Student: How can a small helical binder cover a site that mixes greasy side chains with charges and exposed backbone groups, which must give up water when buried? The target is a MaoC family dehydratase from Anaerovibrio.

Target sequence: MRELAKITARLKGGEYDGVMIIKTVWKREPESVENSFEPEIIKENKRMLVCRAFYNNESLTTTMLLHPADGAVVPQVSEMDTEEGDNRAVFNREDVLEFVAEVGDTNPIHQLEVPVVPGMLLLEYIKNHLPDNIKMLELSFRNAVMAGDRVEMQTEGGQVSLTGRKEFVTGKYYE

The starting minibinder has two helices and 72 residues: NELIAKLRKAIASLQRLIKQMTDDQPDTAKDAREAAESPEEGERLVQNFLNWKQFFEEQLAAAEAMLAEALQ

Backbone model:
């Protein structure tokens, strides 16, 4: 997953800083495809971008809003409890900063005092908790996850969700 | 006063962003529906845009509350 995020982050130009991911589709490709250096733009206008990257016979198609959030976000602290230990997760600021530094994501909303958790980090988390033999994972990014938010992952009948104080992510997968 | 200056800058940026998203909403909804593979997906993508706009509206309200507190 991280290599696809790195390739997608090579999308260059000031107009692409501050993009907001609303949908991803990951697939295991049935035929051999060359690895991308940078993503292919499938659709672009001044409001929306769809791009695709290939790595190791996997593809990632990303749908993004082109409304840059140039450091405008003021930190809000989500109240976080230490839980009795479940399938709940917390992404802290260090987790976010480490991820975006590695993949080269320069979006300023991930650099705030209480950063927005990258959609690609949420995608990686969800995929790592699904069976290894899945062939497709589609995610809809409903609401922003902030650093410190508690998130709980649920799966049922080829459906997946990530929830907490809001419904953060919903999606579907098949094997 | 560094805090006040930071808050004023953040408020201005959030207001500009929210206005742009509001002005673009009809065309963004059209683009989302065209990008979708089904009418149901199109409506989900439109709602995702609206949820992002609501997130920034909440951040603006928080910044305004912090500024009001700082000016007292």
């Amino acid at each position: 997953m991280r290599e696809l995020a790195k390739i997608t982050a090579r999308l260059k130009g000031g107009e692409y800083d501050g993009v907001m991911i609303i949908k991803t589709v990951w697939k295991r490709e049935p035929e051999s495809v060359e690895n991308s250096f940078e993503p292919e733009i499938i659709k672009e206008n001044k409001r929306m971008l769809v791009c695709r990257a290939f790595y190791n016979n996997e593809s990632l198609t990303t749908t993004m809003l082109l409304h840059p959030a140039d450091g405008a976000v003021v930190p809000q602290v989500s109240e976080m409890d230490t839980e009795e230990g479940d399938n709940r997760a917390v992404f802290n600021r260090e987790d976010v900063l480490e991820f975006v530094a590695e993949v080269g994501d320069t979006n300023p909303i991930h650099q705030l005092e209480v950063p927005v958790v990258p959609g690609m980090l949420l995608l990686e988390y969800i995929k790592n908790h699904l069976p290894d033999n899945i062939k497709m994972l589609e995610l809809s990014f409903r609401n922003a996850v902030m650093a410190g938010d508690r998130v709980e992952m649920q799966t049922e009948g080829g459906q997946v969700s990530l929830t907490g104080r809001k419904e953060f992510v919903t999606g579907k997968y098949y094997e | 006063n560094e805090l006040i200056a930071k808050l004023r800058k953040a408020i201005a940026s959030l207001q500009r962003l929210i206005k742009q998203m509001t002005d673009d909403q009809p065309d963004t909804a059209k683009d989302a529906r065209e990008a979708a593979e089904s009418p149901e997906e199109g409506e989900r993508l439109v709602q995702n845009f609206l949820n992002w706009k609501q997130f920034f509206e909440e951040q603006l309200a928080a910044a305004e509350a912090m500024l009001a507190e700082a000016l007292q």

Tutor: It has to match both shape and polarity, patch by patch. All structures and binding outcomes here are computed predictions, not measurements. Each design is made from, and compared with, the best design so far.

Student: What about F56→L with E58→K, on the binder's second helix?

Tutor: F56 rests against target M20, A69 and V73, and E58 forms a salt bridge with target K166. The modelled interface deteriorates sharply. L56 finds no lasting partner, and K58 puts a positive charge beside K166. Either change could be responsible.

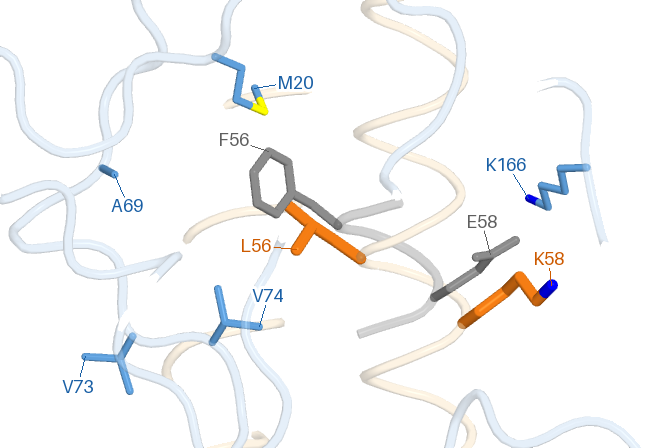
F56→L and E58→K near target M20, A69, V73 and K166, with old side chains gray, new ones orange and target residues blue. These views use one predicted model apiece and draw its polar contacts as dashes; the text counts only contacts that most of the models share.

Student: And W52→L on the same helix?

Tutor: The tryptophan spans target M20, L65, I109 and A144. This design underperforms in silico. Leucine reaches only M20, so it is probably too small for this broad hydrophobic patch.

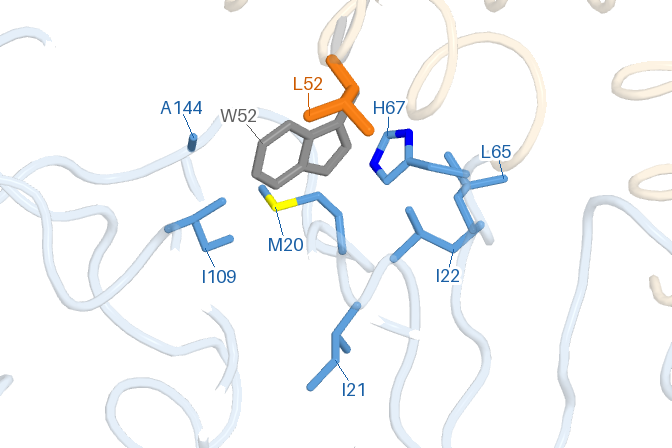
W52→L with target M20, L65, I109 and A144.

Student: How does N51→S with Q59→L fare?

Tutor: N51 hydrogen-bonds to the backbone of target R142 and lies against R142 and N143. Q59 meets target V73 and hydrogen-bonds to Q76. The pair is predicted to destabilize the complex. Serine keeps the backbone bond but loses the packing, while leucine cannot bond to Q76 and only grazes V74. Both losses may matter.

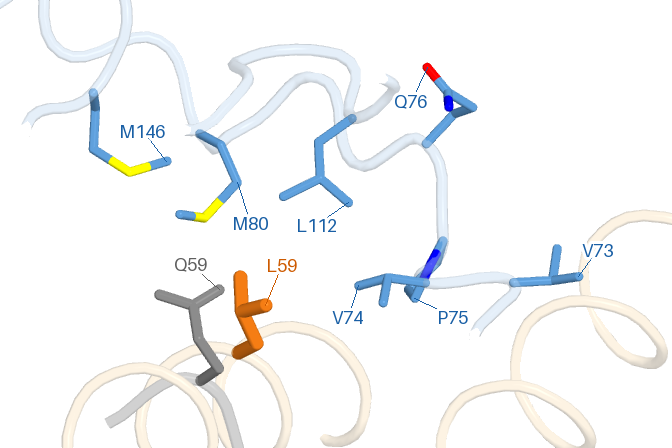
Q59→L near target V73, V74 and Q76.

Student: What happens with R44→Q and F55→V?

Tutor: R44 lies against target R142, positive beside positive, and F55 covers target V73, V116, A144 and M146. The modelled interface holds about level, so neither swap is kept. Q44 hydrogen-bonds to R142, and V55 touches A144, M146 and K166. Relief of repulsion might offset the lost ring, or both effects might be small.

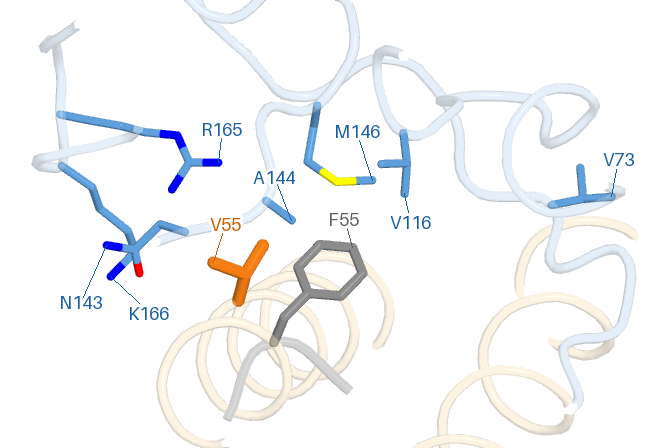
F55→V among target V73, V116, A144, M146 and K166.

Student: Suppose we combine N51→A and E58→M.

Tutor: Those residues supply the bond to target R142's backbone and the salt bridge to target K166. The design underperforms in silico. Alanine and methionine only brush their neighbours and can make neither interaction, which plausibly explains the drop, though the shares are unknown.

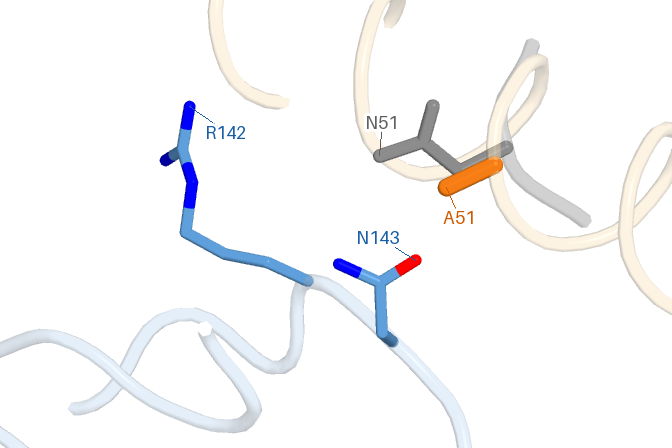
N51→A beside target R142 and N143.

Student: What does F55→A do alone?

Tutor: It removes the ring lying over target V73, V116, A144 and M146, and is predicted to destabilize the complex severely. Alanine makes only a glancing contact with A144. Since valine is tolerated alongside R44→Q, the likely need is hydrophobic bulk rather than a ring specifically.

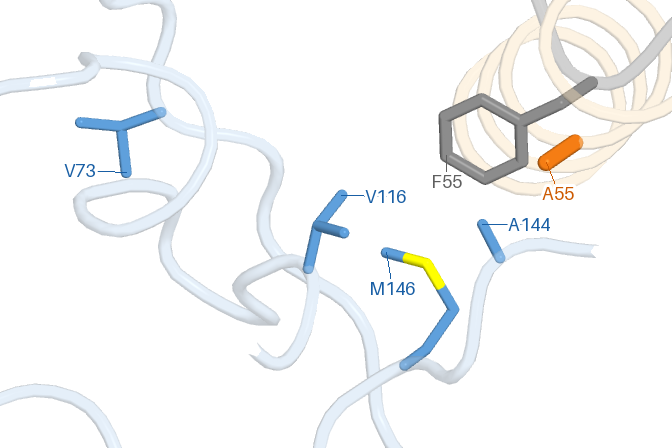
F55→A with target V73, V116, A144 and M146.

Student: On the binder's first helix, what about R16→K?

Tutor: R16 forms a salt bridge with target D70. The modelled interface is essentially unchanged, and the swap is not kept. Lysine makes no persistent target contact, suggesting that this bridge contributes little.

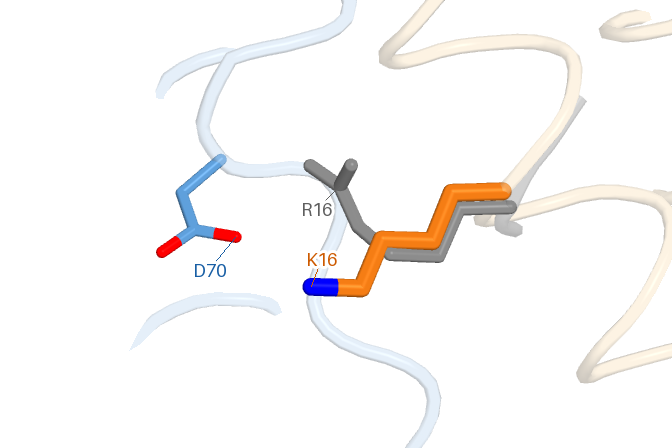
R16→K near target D70.

Student: And D24→W with D27→E?

Tutor: Both aspartates touch target R47, and D27 makes a salt bridge to it. The design performs about the same in silico and is set aside. W24 spreads over R47, H67 and P68, while E27 touches R47 without the bridge. Added surface may be balancing lost charge pairing.

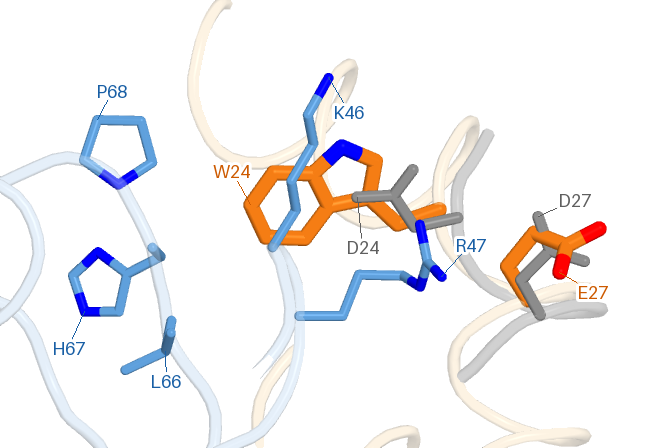
D24→W and D27→E near target R47, H67 and P68.

Student: What comes of R44→E?

Tutor: The binder's arginine sits against the like charge of target R142. The modelled interface improves, making this the best design so far, and E44 is carried forward. Glutamate forms a salt bridge with R142 and a hydrogen bond to target S140. Turning repulsion into attraction is the likely reason, and neutral glutamine could not supply that bridge.

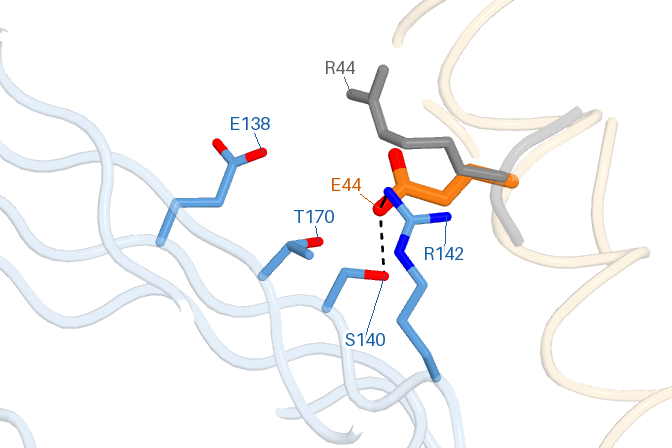
R44→E near target E138, S140 and R142.

Student: With E44 in place, how about L17→Y and N48→D?

Tutor: L17 now touches target A69. N48 lies against target I22 and hydrogen-bonds to S140 and to the backbones of I22 and F141. Together the swaps are predicted to destabilize the complex. The binder shifts, Y17 bonds to target H67, and D48 gains a salt bridge to R142 but loses asparagine's hydrogen bonds. Aspartate lacks the amide's donor group, a plausible cause, although tyrosine may contribute.

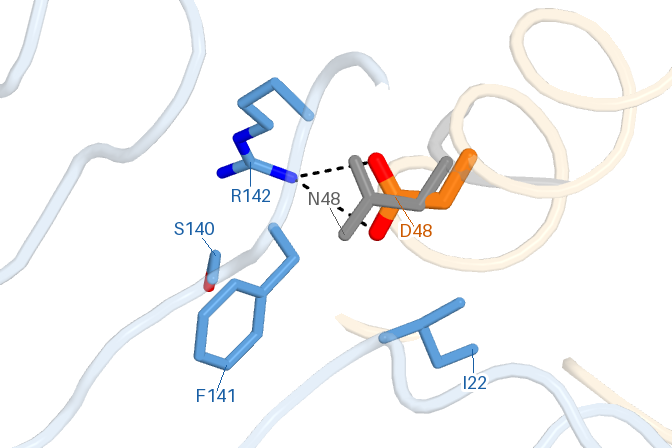
N48→D with target I22, S140, F141 and R142.

Student: What if we make L45→A?

Tutor: L45 nestles against target I22 and K23. The design underperforms in silico. Alanine hardly reaches I22 and loses K23, probably leaving this spot underfilled.

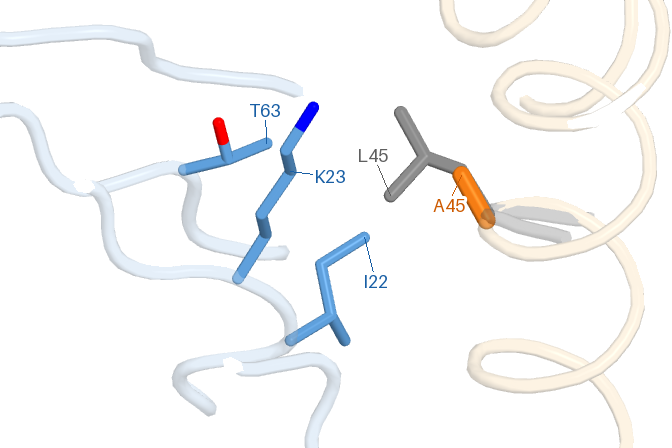
L45→A near target I22 and K23.

Student: How does N48→Q compare?

Tutor: Asparagine links target S140 with the backbones of I22 and F141. With glutamine, the modelled interface deteriorates. Contact with I22 and the bond to its backbone survive, but the other bonds go. The extra methylene seems to carry the same amide out of register.

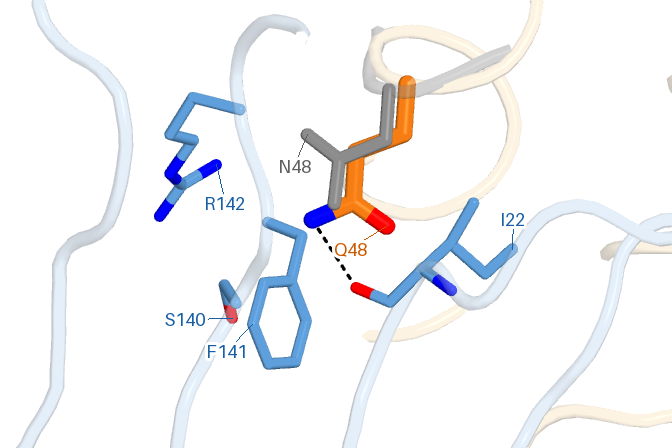
N48→Q beside target I22, S140 and F141.

Student: And N48→Y?

Tutor: It replaces that same amide, bonded to target I22, S140 and F141. The design underperforms by a wide margin in silico. Tyrosine presses against I22, S140 and R142 and bonds to S140, but makes neither backbone bond. All the replacements here suggest that a short amide fits in a way that charge or bulk cannot copy.

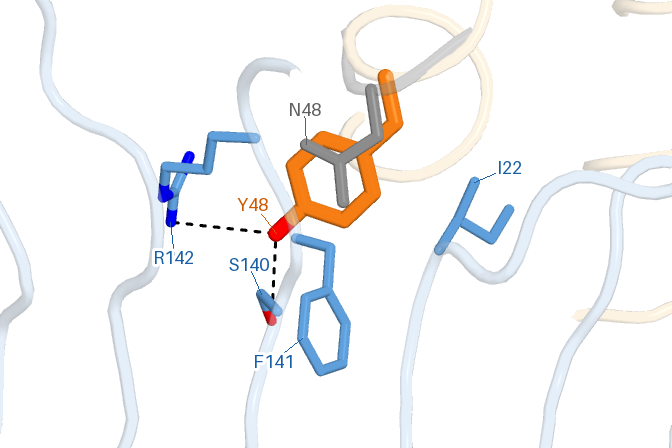
Target I22, S140, F141 and R142 around N48→Y.

Student: What about M21→Q together with E41→Y?

Tutor: M21 touches target H67, and E41 forms a salt bridge with target K23. The predicted destabilization is large. Q21 merely skims target M20, while Y41 stays against K23 and hydrogen-bonds to target T63. Losing the charge pair may be costly, but so may losing methionine's contact.

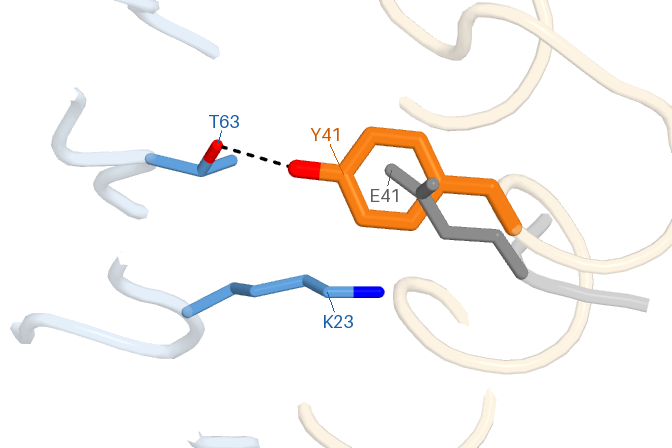
E41→Y with target K23 and T63.

Student: How does L45→V do?

Tutor: Leucine's partners are target I22 and K23. The modelled interface deteriorates. Valine keeps I22 and meets target M48, but loses K23, as alanine does. Leucine's reach probably matters, and valine's branching near the backbone also suits a helix less well.

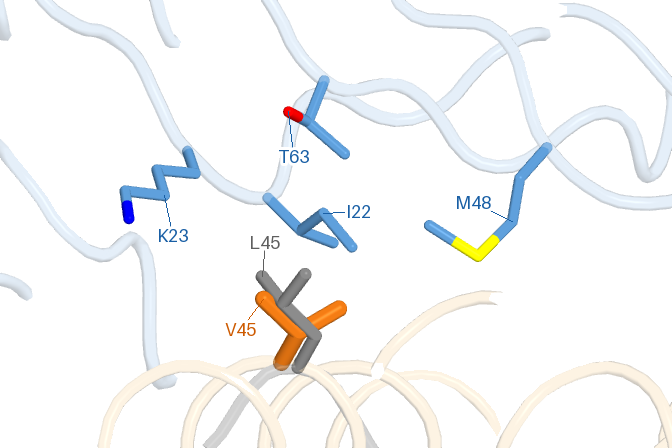
L45→V near target I22, K23 and M48.

Student: What about A32→L and A35→S on the first helix?

Tutor: A32 touches target M48, and A35 is in faint contact with target K43, N45 and V50. This design outperforms the best design so far in silico, and both swaps are carried forward. L32 reaches target I22, M48 and L65, whereas S35 only brushes K43 and M48. Leucine filling a hydrophobic patch is the likelier explanation, but neither swap is tested alone.

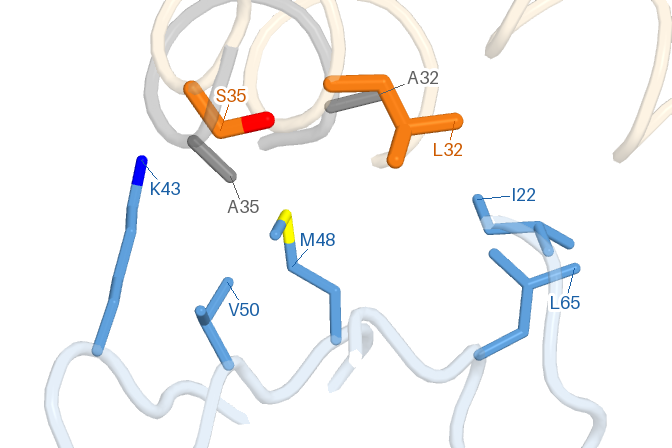
A32→L and A35→S with target I22, K43, M48, V50 and L65.

Student: And R16→K with T28→Q?

Tutor: R16 pairs with target D70, while T28 lightly meets target R47 and L65. Predicted stability stays about the same, so neither is kept. K16 again lacks a regular partner, and Q28 hydrogen-bonds to R47's backbone and to H67. The contacts alone don't explain why these new bonds bring no gain.

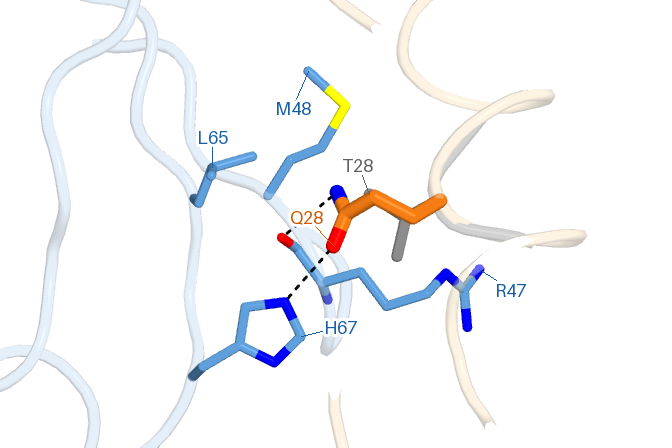
T28→Q near target R47, L65 and H67.

Student: Which design is best overall, and what does this target want?

Tutor: The best carries R44→E, A32→L and A35→S. It far outperforms the start in silico, and its interface is predicted with confidence.

Final sequence: NELIAKLRKAIASLQRLIKQMTDDQPDTAKDLRESAESPEEGEELVQNFLNWKQFFEEQLAAAEAMLAEALQ

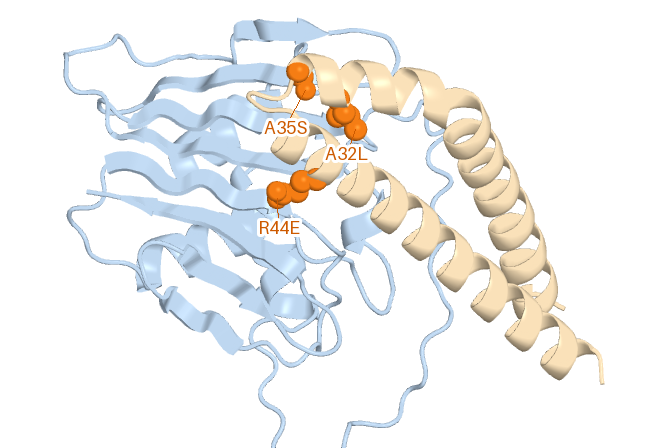
The final complex, with the target pale blue, the binder pale orange and the changed side chains as orange spheres.

Tutor: The predictions favor substantial hydrophobic side chains on the binder's second helix: L45 against target I22 and K23, W52 over target M20, I109 and A144, and F55 over target V116, A144 and M146. On the first helix, L32 appears to extend this cover across target I22, M48 and L65.

Among polar residues, they favor N48 for its bonds to the target backbone and S140, and an acid at binder position 44 facing target R142. Binder E41 and E58, opposite target K23 and K166, look worth keeping, as do M21, N51, F56 and Q59, though that evidence comes only from paired swaps. Binder positions 16, 24, 27 and 28 seem more tolerant.

The predictions argue against shrinking leucine 45 or tryptophan 52, cutting position 55 down to alanine, placing positive charge opposite target R142 or K166, and trading N48's backbone hydrogen bonds for extra length or bulk.